The target was a DinB-like domain-containing protein from Rhodococcus, possibly a single domain of the full protein. Its binding site combined a helical surface with neighbouring loops, and the binder was a nanobody (VHH) of 116 residues.

Target sequence: MPSDTLPLAARTLLKQLHLVWLFTEQHVLPRIDKTAVHWEPSSNCVGVRRVDGRLAADWPDETAEVLPEPTIAWLLWHIEWWWTNTVAVCSGGTAVGPDAYEWSGSTDRIRTLRTEWAALLETADIEKTIVGLMPEPTPLWEVAGWVNFELAKNVSEISQVLTRKANTPG

Starting nanobody: EVQLVESGGGLVQAGGSLRLFCAASGFTLSSYAMAWLRQAPGKRREWVALINSEGKTWYADSVKDRFTISRDNAKNTVSLQMNSLKPEDTAIYFCARIGGFGMALWGQGTQVTVSS

Folding the sequences together gives this model.
Amino acid sequence: MPSDTLPLAARTLLKQLHLVWLFTEQHVLPRIDKTAVHWEPSSNCVGVRRVDGRLAADWPDETAEVLPEPTIAWLLWHIEWWWTNTVAVCSGGTAVGPDAYEWSGSTDRIRTLRTEWAALLETADIEKTIVGLMPEPTPLWEVAGWVNFELAKNVSEISQVLTRKANTPG
Amino acid sequence: EVQLVESGGGLVQAGGSLRLFCAASGFTLSSYAMAWLRQAPGKRREWVALINSEGKTWYADSVKDRFTISRDNAKNTVSLQMNSLKPEDTAIYFCARIGGFGMALWGQGTQVTVSS
Repeated sequence: MPSDTLPLAARTLLKQLHLVWLFTEQHVLPRIDKTAVHWEPSSNCVGVRRVDGRLAADWPDETAEVLPEPTIAWLLWHIEWWWTNTVAVCSGGTAVGPDAYEWSGSTDRIRTLRTEWAALLETADIEKTIVGLMPEPTPLWEVAGWVNFELAKNVSEISQVLTRKANTPG
Repeated sequence: EVQLVESGGGLVQAGGSLRLFCAASGFTLSSYAMAWLRQAPGKRREWVALINSEGKTWYADSVKDRFTISRDNAKNTVSLQMNSLKPEDTAIYFCARIGGFGMALWGQGTQVTVSS
């Protein structure tokens, strides 16, 4: 291959993002409807609720022996929250805590975040040090590997909840 | 519920000192990196200091050698000792949990005002 204007790491990360996004756009997002979004897989769940006029996500008790199962709404909120923070911090901005991030209520923000993330990987110095996302100051290429991994994990969990609902009588 | 509660802010004269505290509940602080951030009026929130789970520290250039972050895992707290304070240090200071994704958590912050 002739040399590319992007470093190999950036090209690799963009290809990984593309593959994850094909799965997300073709097999996950179209299956999400309003009957599924708040569906609870069990009696021990975390979700998104309206509290004092705001859409607030539950936060699990991190010390519990049995962790709750997330609803699709919770997973969509979770993706929006960490991805918004990631794009912000990698662009020189700041992160917000989970209690300060209100879910958009749809999948449109996640689509915008994918576009913003791809653009960031195409233009940023992939070697620059990012502070505030990983336990230590960490180069962007390493942060991006974890970000793409987290996206794949979260959208796969949404897919499993959708499949479970489809196979549950009622 | 995971919570971080900041305290110890106040009014202090330039050249003075303050110690901020961050109390964590709903998780075991010893497993996480922790940070202090600040937001001055009309400015973006900025990172100030970070301490990892092993106790190693990092500082923004603007506060290096004046501020010290420390952790007390037995009390589930993080603190920020601020010495040689300048009017430019006037801000709301926030504590955050760092590590993994979706990971920055903050409370309401504590106001620090440095008078000339």

Residues were numbered sequentially along each chain, not by an antibody scheme. The starting nanobody covered the target loop from V131 to P137, reached the helical residues W146, V147 and E150 with CDR3, and also met target E62 and the stretch from T94 to P98.

All structures and effects on binding were computed, not measured. Each candidate was made from, and compared with, the best design so far, called the template.

## Candidate 1: R97Q

R97 in CDR3 formed a salt bridge with target E62. Replacing it with glutamine loosened the predicted grip. Q97 made no lasting contact, probably because a shorter, neutral side chain could not stand in for the charge pair. The starting design remained the template.

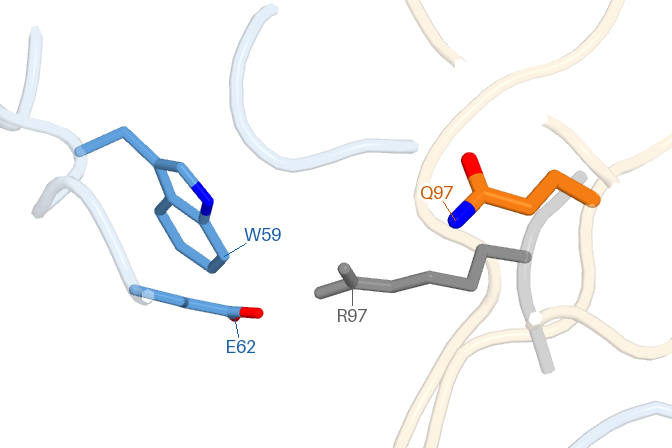
R97Q beside target W59 and E62, with the old side chain gray, the new one orange and target residues blue. In every panel, a dashed line is a polar contact in that particular model; the description keeps to bonds found in a majority of the models.

## Candidate 2: N52M

N52 in CDR2, hydrogen-bonded to target E136, became methionine. The prediction was a far worse binder, with no reliable placement on the target. Methionine's side chain could not donate a hydrogen bond to a carboxylate, a plausible cause of the loss.

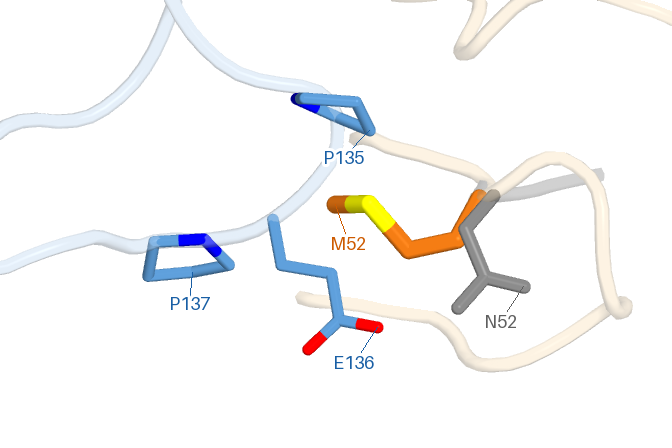
N52M laid onto the template's pose, near target P135, E136 and P137.

## Candidate 3: N52H, R97Q, F101V

These replacements altered the binder's partners for target E136 and E62, along with F101 in CDR3, which lay against target W146, V147 and E150. The nanobody was predicted to bind far less readily, and its position became uncertain. Valine may have underfilled the phenylalanine's space, but its effect could not be separated from the other two.

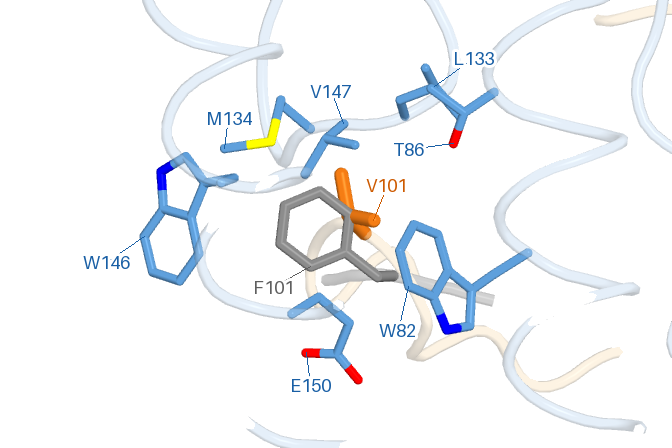
F101V among target W82, L133, W146, V147 and E150.

## Candidate 4: N52Y

Tyrosine replaced the asparagine bonded to target E136. The modelled grip loosened greatly, and no dependable complex emerged. Although tyrosine could donate a hydrogen bond, its bulky ring probably held the donor in an unsuitable place.

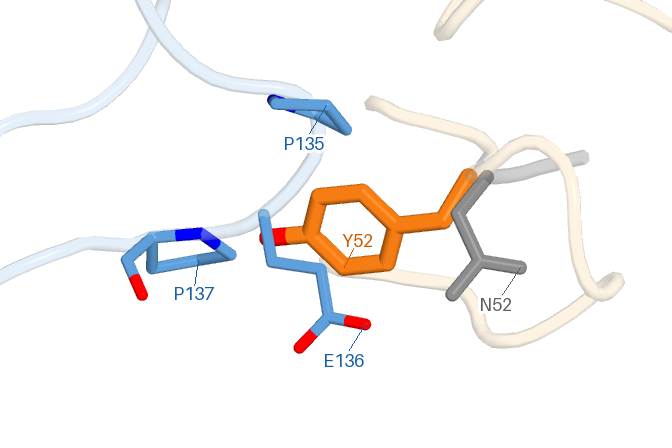
N52Y superimposed on the template's pose, beside target P135, E136 and P137.

## Candidate 5: T57A, F101L, L105N

T57 in CDR2 had no stable target contact, while in CDR3 F101 rested on target W146, V147 and E150, and L105 on target P98. Replacing all three gave a better predicted binder, which became the template.

L101 kept the phenylalanine's partners, added target W82 and formed a backbone-to-backbone hydrogen bond with target L133. A57 stayed out of contact, and N105 only grazed target P98. The flexible leucine may have seated the loop more comfortably, though this candidate did not isolate it.

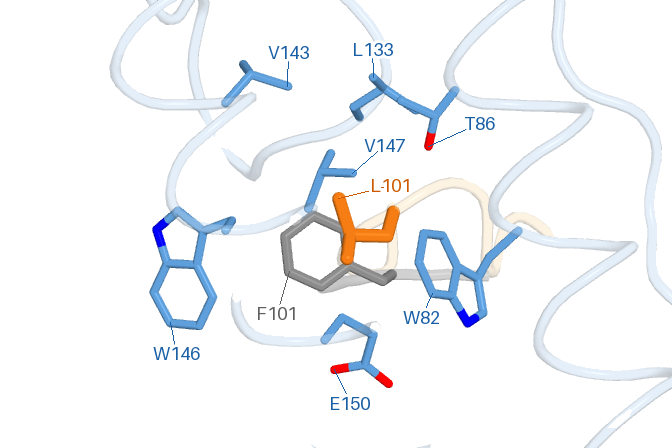
F101L surrounded by target W82, L133, W146, V147 and E150.

## Candidate 6: G26D, I98Y, G102Y

G26 in CDR1 skimmed target E62 and T63. In CDR3, I98 lay on target G132 and M134, and G102 brushed target L133. With these replacements, the nanobody was expected to bind much less readily.

Y98 added target P135, Y102 reached target W81 and W82, and D26 grazed target T63, but binder N52 lost its hydrogen bond to target E136. Making room for the rings may have displaced CDR2.

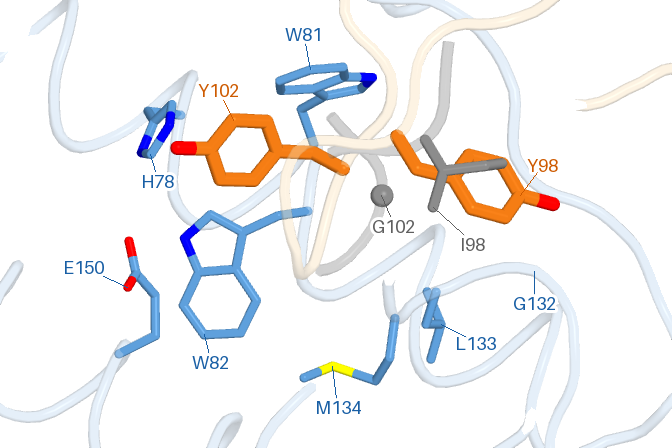
I98Y and G102Y with target W81, W82, G132, L133 and M134.

## Candidate 7: N52H, I98L, G100H

N52 bonded to target E136, I98 contacted target G132 and M134, and G100 in CDR3 lightly touched target L133. The computed grip loosened when all three were replaced.

H52 lay against target P135 and E136 without the hydrogen bond, and L98 kept only glancing contacts. H100 settled on target M134, P135 and W146. In the framework, W106 gained target G97 while V2 lost target E62. The losses probably outweighed whatever H100 offered.

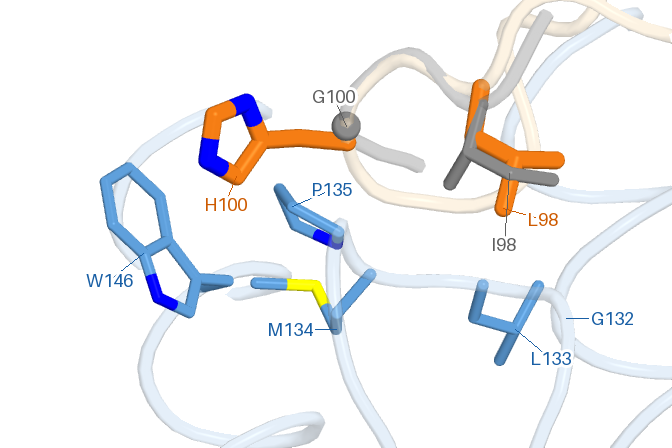
I98L and G100H beside target G132 to P135 and W146.

## Candidate 8: N52D, G100D, G102M

Aspartates replaced N52, the partner of target E136, and G100, while methionine replaced G102; both glycines had grazed target L133. The result was a far worse binder in prediction, with no trustworthy pose. Repulsion from target E136 and E150 was a possible cause, since both new carboxylates would have approached acidic surface.

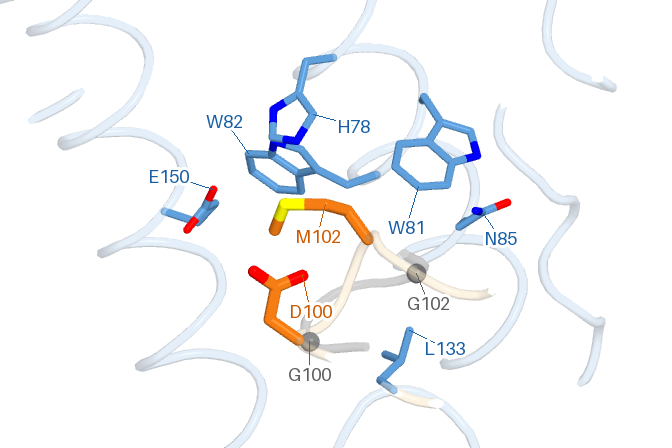
G102M and G100D laid onto the template's pose, near target H78, W81, W82, L133 and E150.

## Candidate 9: A33M, G100V, G102Y

A33 in CDR1 sat against target P135, and G100 and G102 lay at the edge of target L133. With all three enlarged, the nanobody was predicted to bind far less readily and could not be placed reliably. Crowding or reduced loop flexibility may have been responsible, but no single replacement could be blamed.

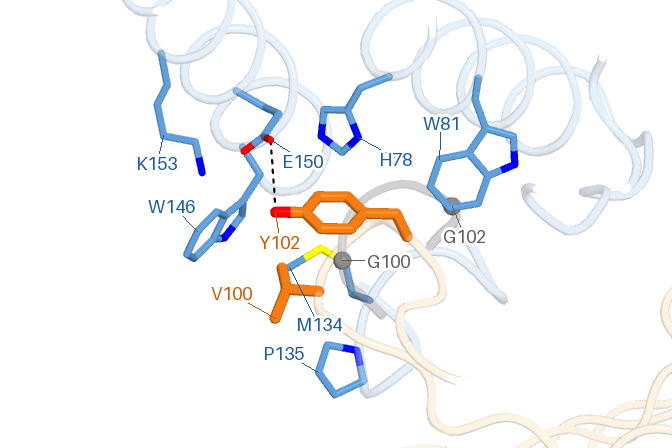
G102Y and G100V with target H78, W81, M134, W146 and E150.

## Candidate 10: A33Q

Only the alanine against target P135 was replaced, this time by glutamine. The predicted grip weakened sharply, leaving no well-defined complex. A methyl group probably suited the close approach to the proline ring better than a long side chain, a reading also consistent with the candidate carrying A33M.

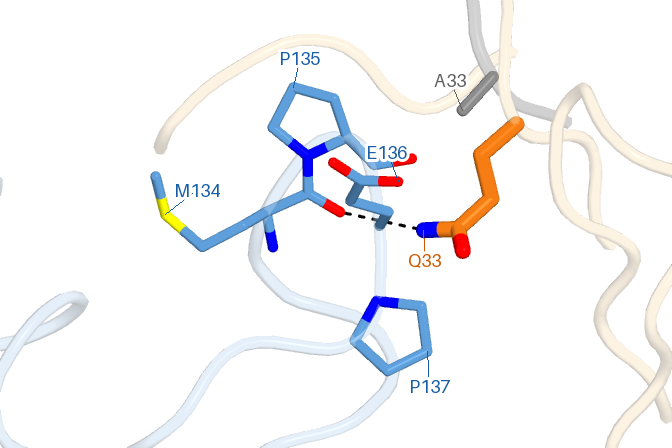
A33Q beside the target loop from M134 to P137.

## Candidate 11: R97V

Valine replaced the arginine paired with target E62. This made a worse predicted binder. V97 found no steady partner, and binder V2 also lost contact with target E62. As a polar and a nonpolar replacement had both fallen short, arginine's charge and reach seemed to be what mattered.

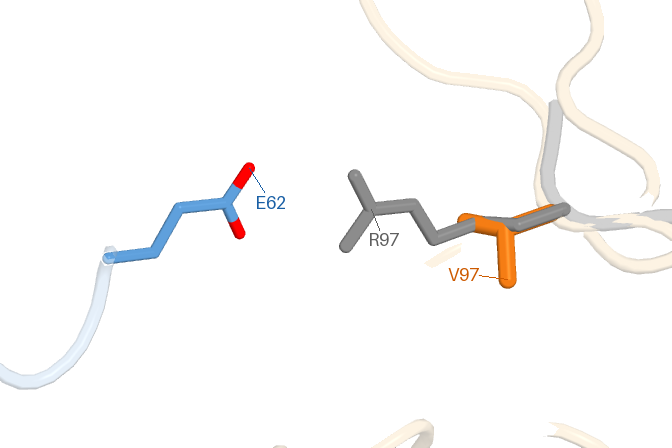
R97V near target E62.

## Candidate 12: N52E

Glutamate took the place of the asparagine bonded to target E136. The nanobody was then expected to bind much less readily, and its pose was unresolved. The exchange removed a hydrogen-bond donor and probably set like charges opposite each other.

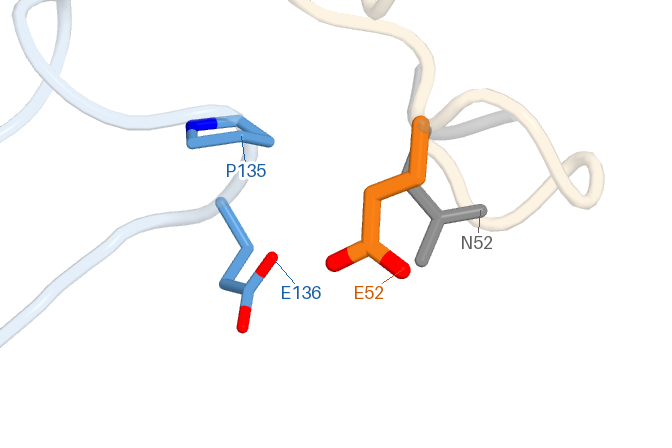
N52E next to target P135 and E136.

## Candidate 13: G99K, G100H, N105L

In CDR3, G99 had no steady partner, G100 brushed target L133, and N105 grazed target P98. With the three replacements, the last restoring the original leucine, the modelled grip tightened. This candidate became the template.

H100 lay against target M134, W146 and E150 and hydrogen-bonded to E150. L105 met target W59 and P98, while K99 only skimmed target L133. Binder M103 gained target H78, W82 and E150, although I98 lost target G132. A fuller fit of CDR3 was the likely benefit. Histidine could not take sole credit, having also appeared in the unfavorable candidate 7.

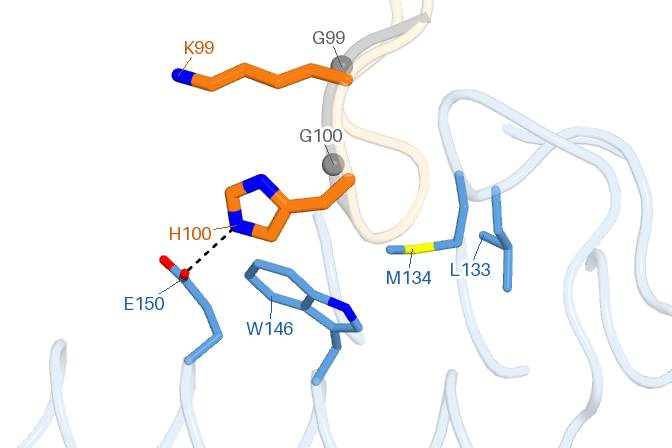
G100H and G99K with target L133, M134, W146 and E150.

## Candidate 14: W58Y, H100F, G102S

W58 in CDR2 covered target E136 and P137, H100 contacted target M134, W146 and E150, and the G102 backbone hydrogen-bonded to target N85 and L133. Replacing them produced a far worse computed binder.

Y58 kept its neighbours and added a hydrogen bond to target E136. However, F100 lost target E150, and S102 merely brushed target W81, without the glycine's bonds. Binder M103 left target H78 and E150, and L105 left target P98. The gain in CDR2 apparently could not offset this unseating of CDR3.

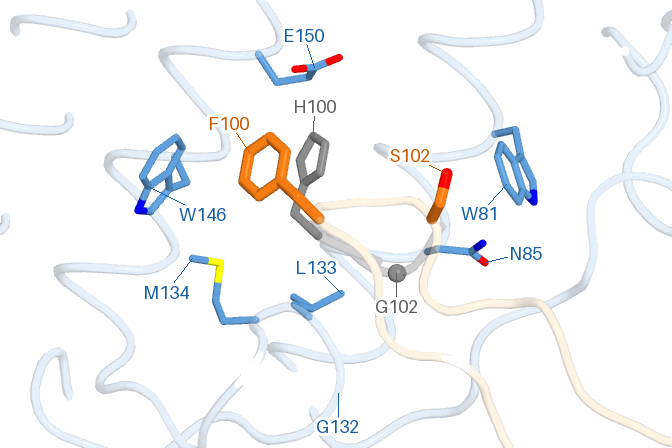
H100F and G102S among target W81, N85, L133, M134, W146 and E150.

## Candidate 15: G102E

G102, with its backbone bonds to target N85 and L133, was replaced alone by glutamate. The nanobody was now predicted to bind more readily, and it became the template.

E102 gave up those bonds but hydrogen-bonded to target H78 and lay against target W81. Binder R45 gained a bond to the target A95 backbone, V2 reached target W59, and I98 regained target G132. Meanwhile H100 lost its bond to target E150, and M103 left target H78 and W81. Glutamate probably suited this spot because its methylene groups could rest on the tryptophan while its carboxylate reached the histidine.

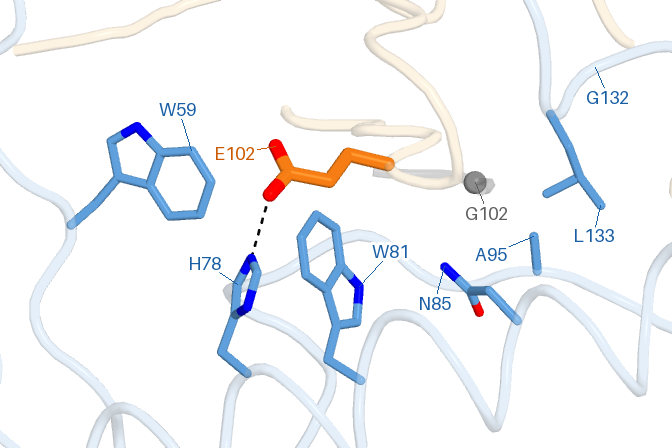
G102E with target H78, W81, N85 and L133.

## Candidate 16: L101F

L101, lodged against target W82, W146, V147 and E150 and backbone-bonded to target L133, was returned to phenylalanine. The predicted grip loosened, so leucine was retained.

F101 kept these interactions and added packing against target L133 and M134, while binder M103 gained target A95. Yet framework R44 and R45 lost their hydrogen bonds to the target backbone at G92 and A95, and I98 lost target L133. The larger ring seemed to gain local contact by shifting the rest of the nanobody.

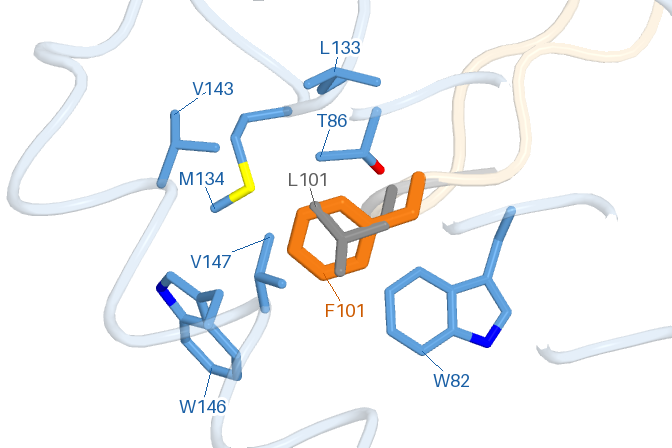
L101F among target W82, L133, M134, W146 and V147.

## Candidate 17: G26Y, F27R, N52Y

In CDR1, G26 lightly touched target E62 and T63, and F27 grazed target E62; N52 still bonded to target E136. The replacements gave a much worse predicted binder with no credible pose. N52Y had done similar harm alone and may have sufficed here, leaving the effect of the CDR1 changes unknown.

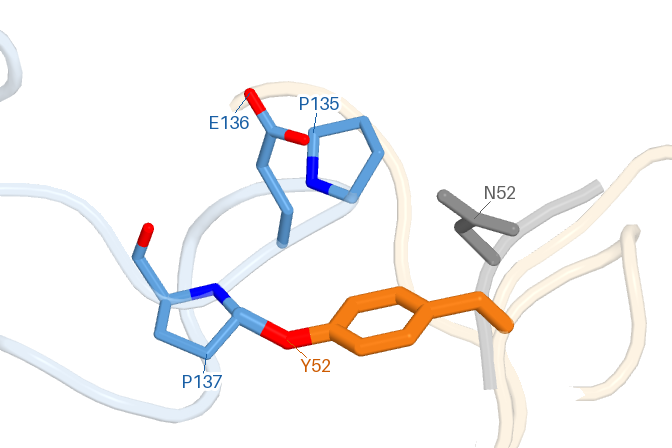
N52Y beside target P135, E136 and P137.

## The resulting interface

Candidate 15 was the best design overall and was predicted to bind far better than the start. It carried T57A, G99K, G100H, F101L and G102E.

Final nanobody: EVQLVESGGGLVQAGGSLRLFCAASGFTLSSYAMAWLRQAPGKRREWVALINSEGKAWYADSVKDRFTISRDNAKNTVSLQMNSLKPEDTAIYFCARIKHLEMALWGQGTQVTVSS

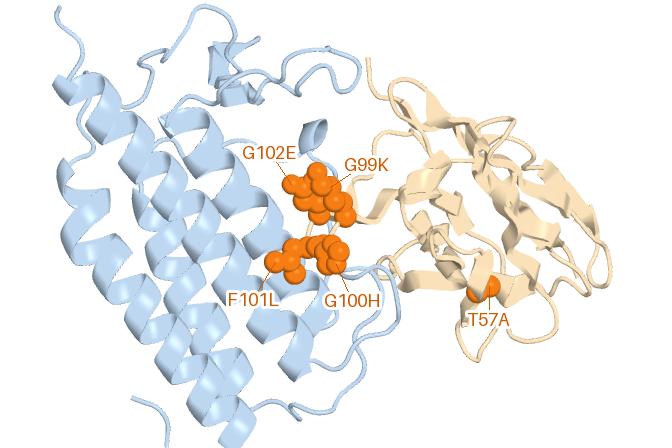
The final complex, with the target pale blue, the binder pale orange and side chains that differ from the start as orange spheres.

The predictions favored keeping the binder's polar anchors: arginine at 97 for target E62, and asparagine at 52, a compact neutral donor, for target E136. Along the same target loop as E136, they favored a small alanine at 33 against P135. Binder W47, W58 and I98 also covered this loop, though none was varied alone, and framework V2, R44, R45 and W106 extended the interface to other loops.

At the target helices, the predictions preferred leucine to phenylalanine at binder position 101, and glutamate to glycine at 102, facing target H78 and W81. Histidine at 100 and leucine at 105 were supported only in combination, and contacts explained little about A57 or K99.

The changes to avoid, on these predictions, were replacing N52, neutralizing R97 and lengthening A33. Added aromatic bulk in CDR3 also called for caution, since extra local packing did not pay when hydrogen bonds elsewhere were lost.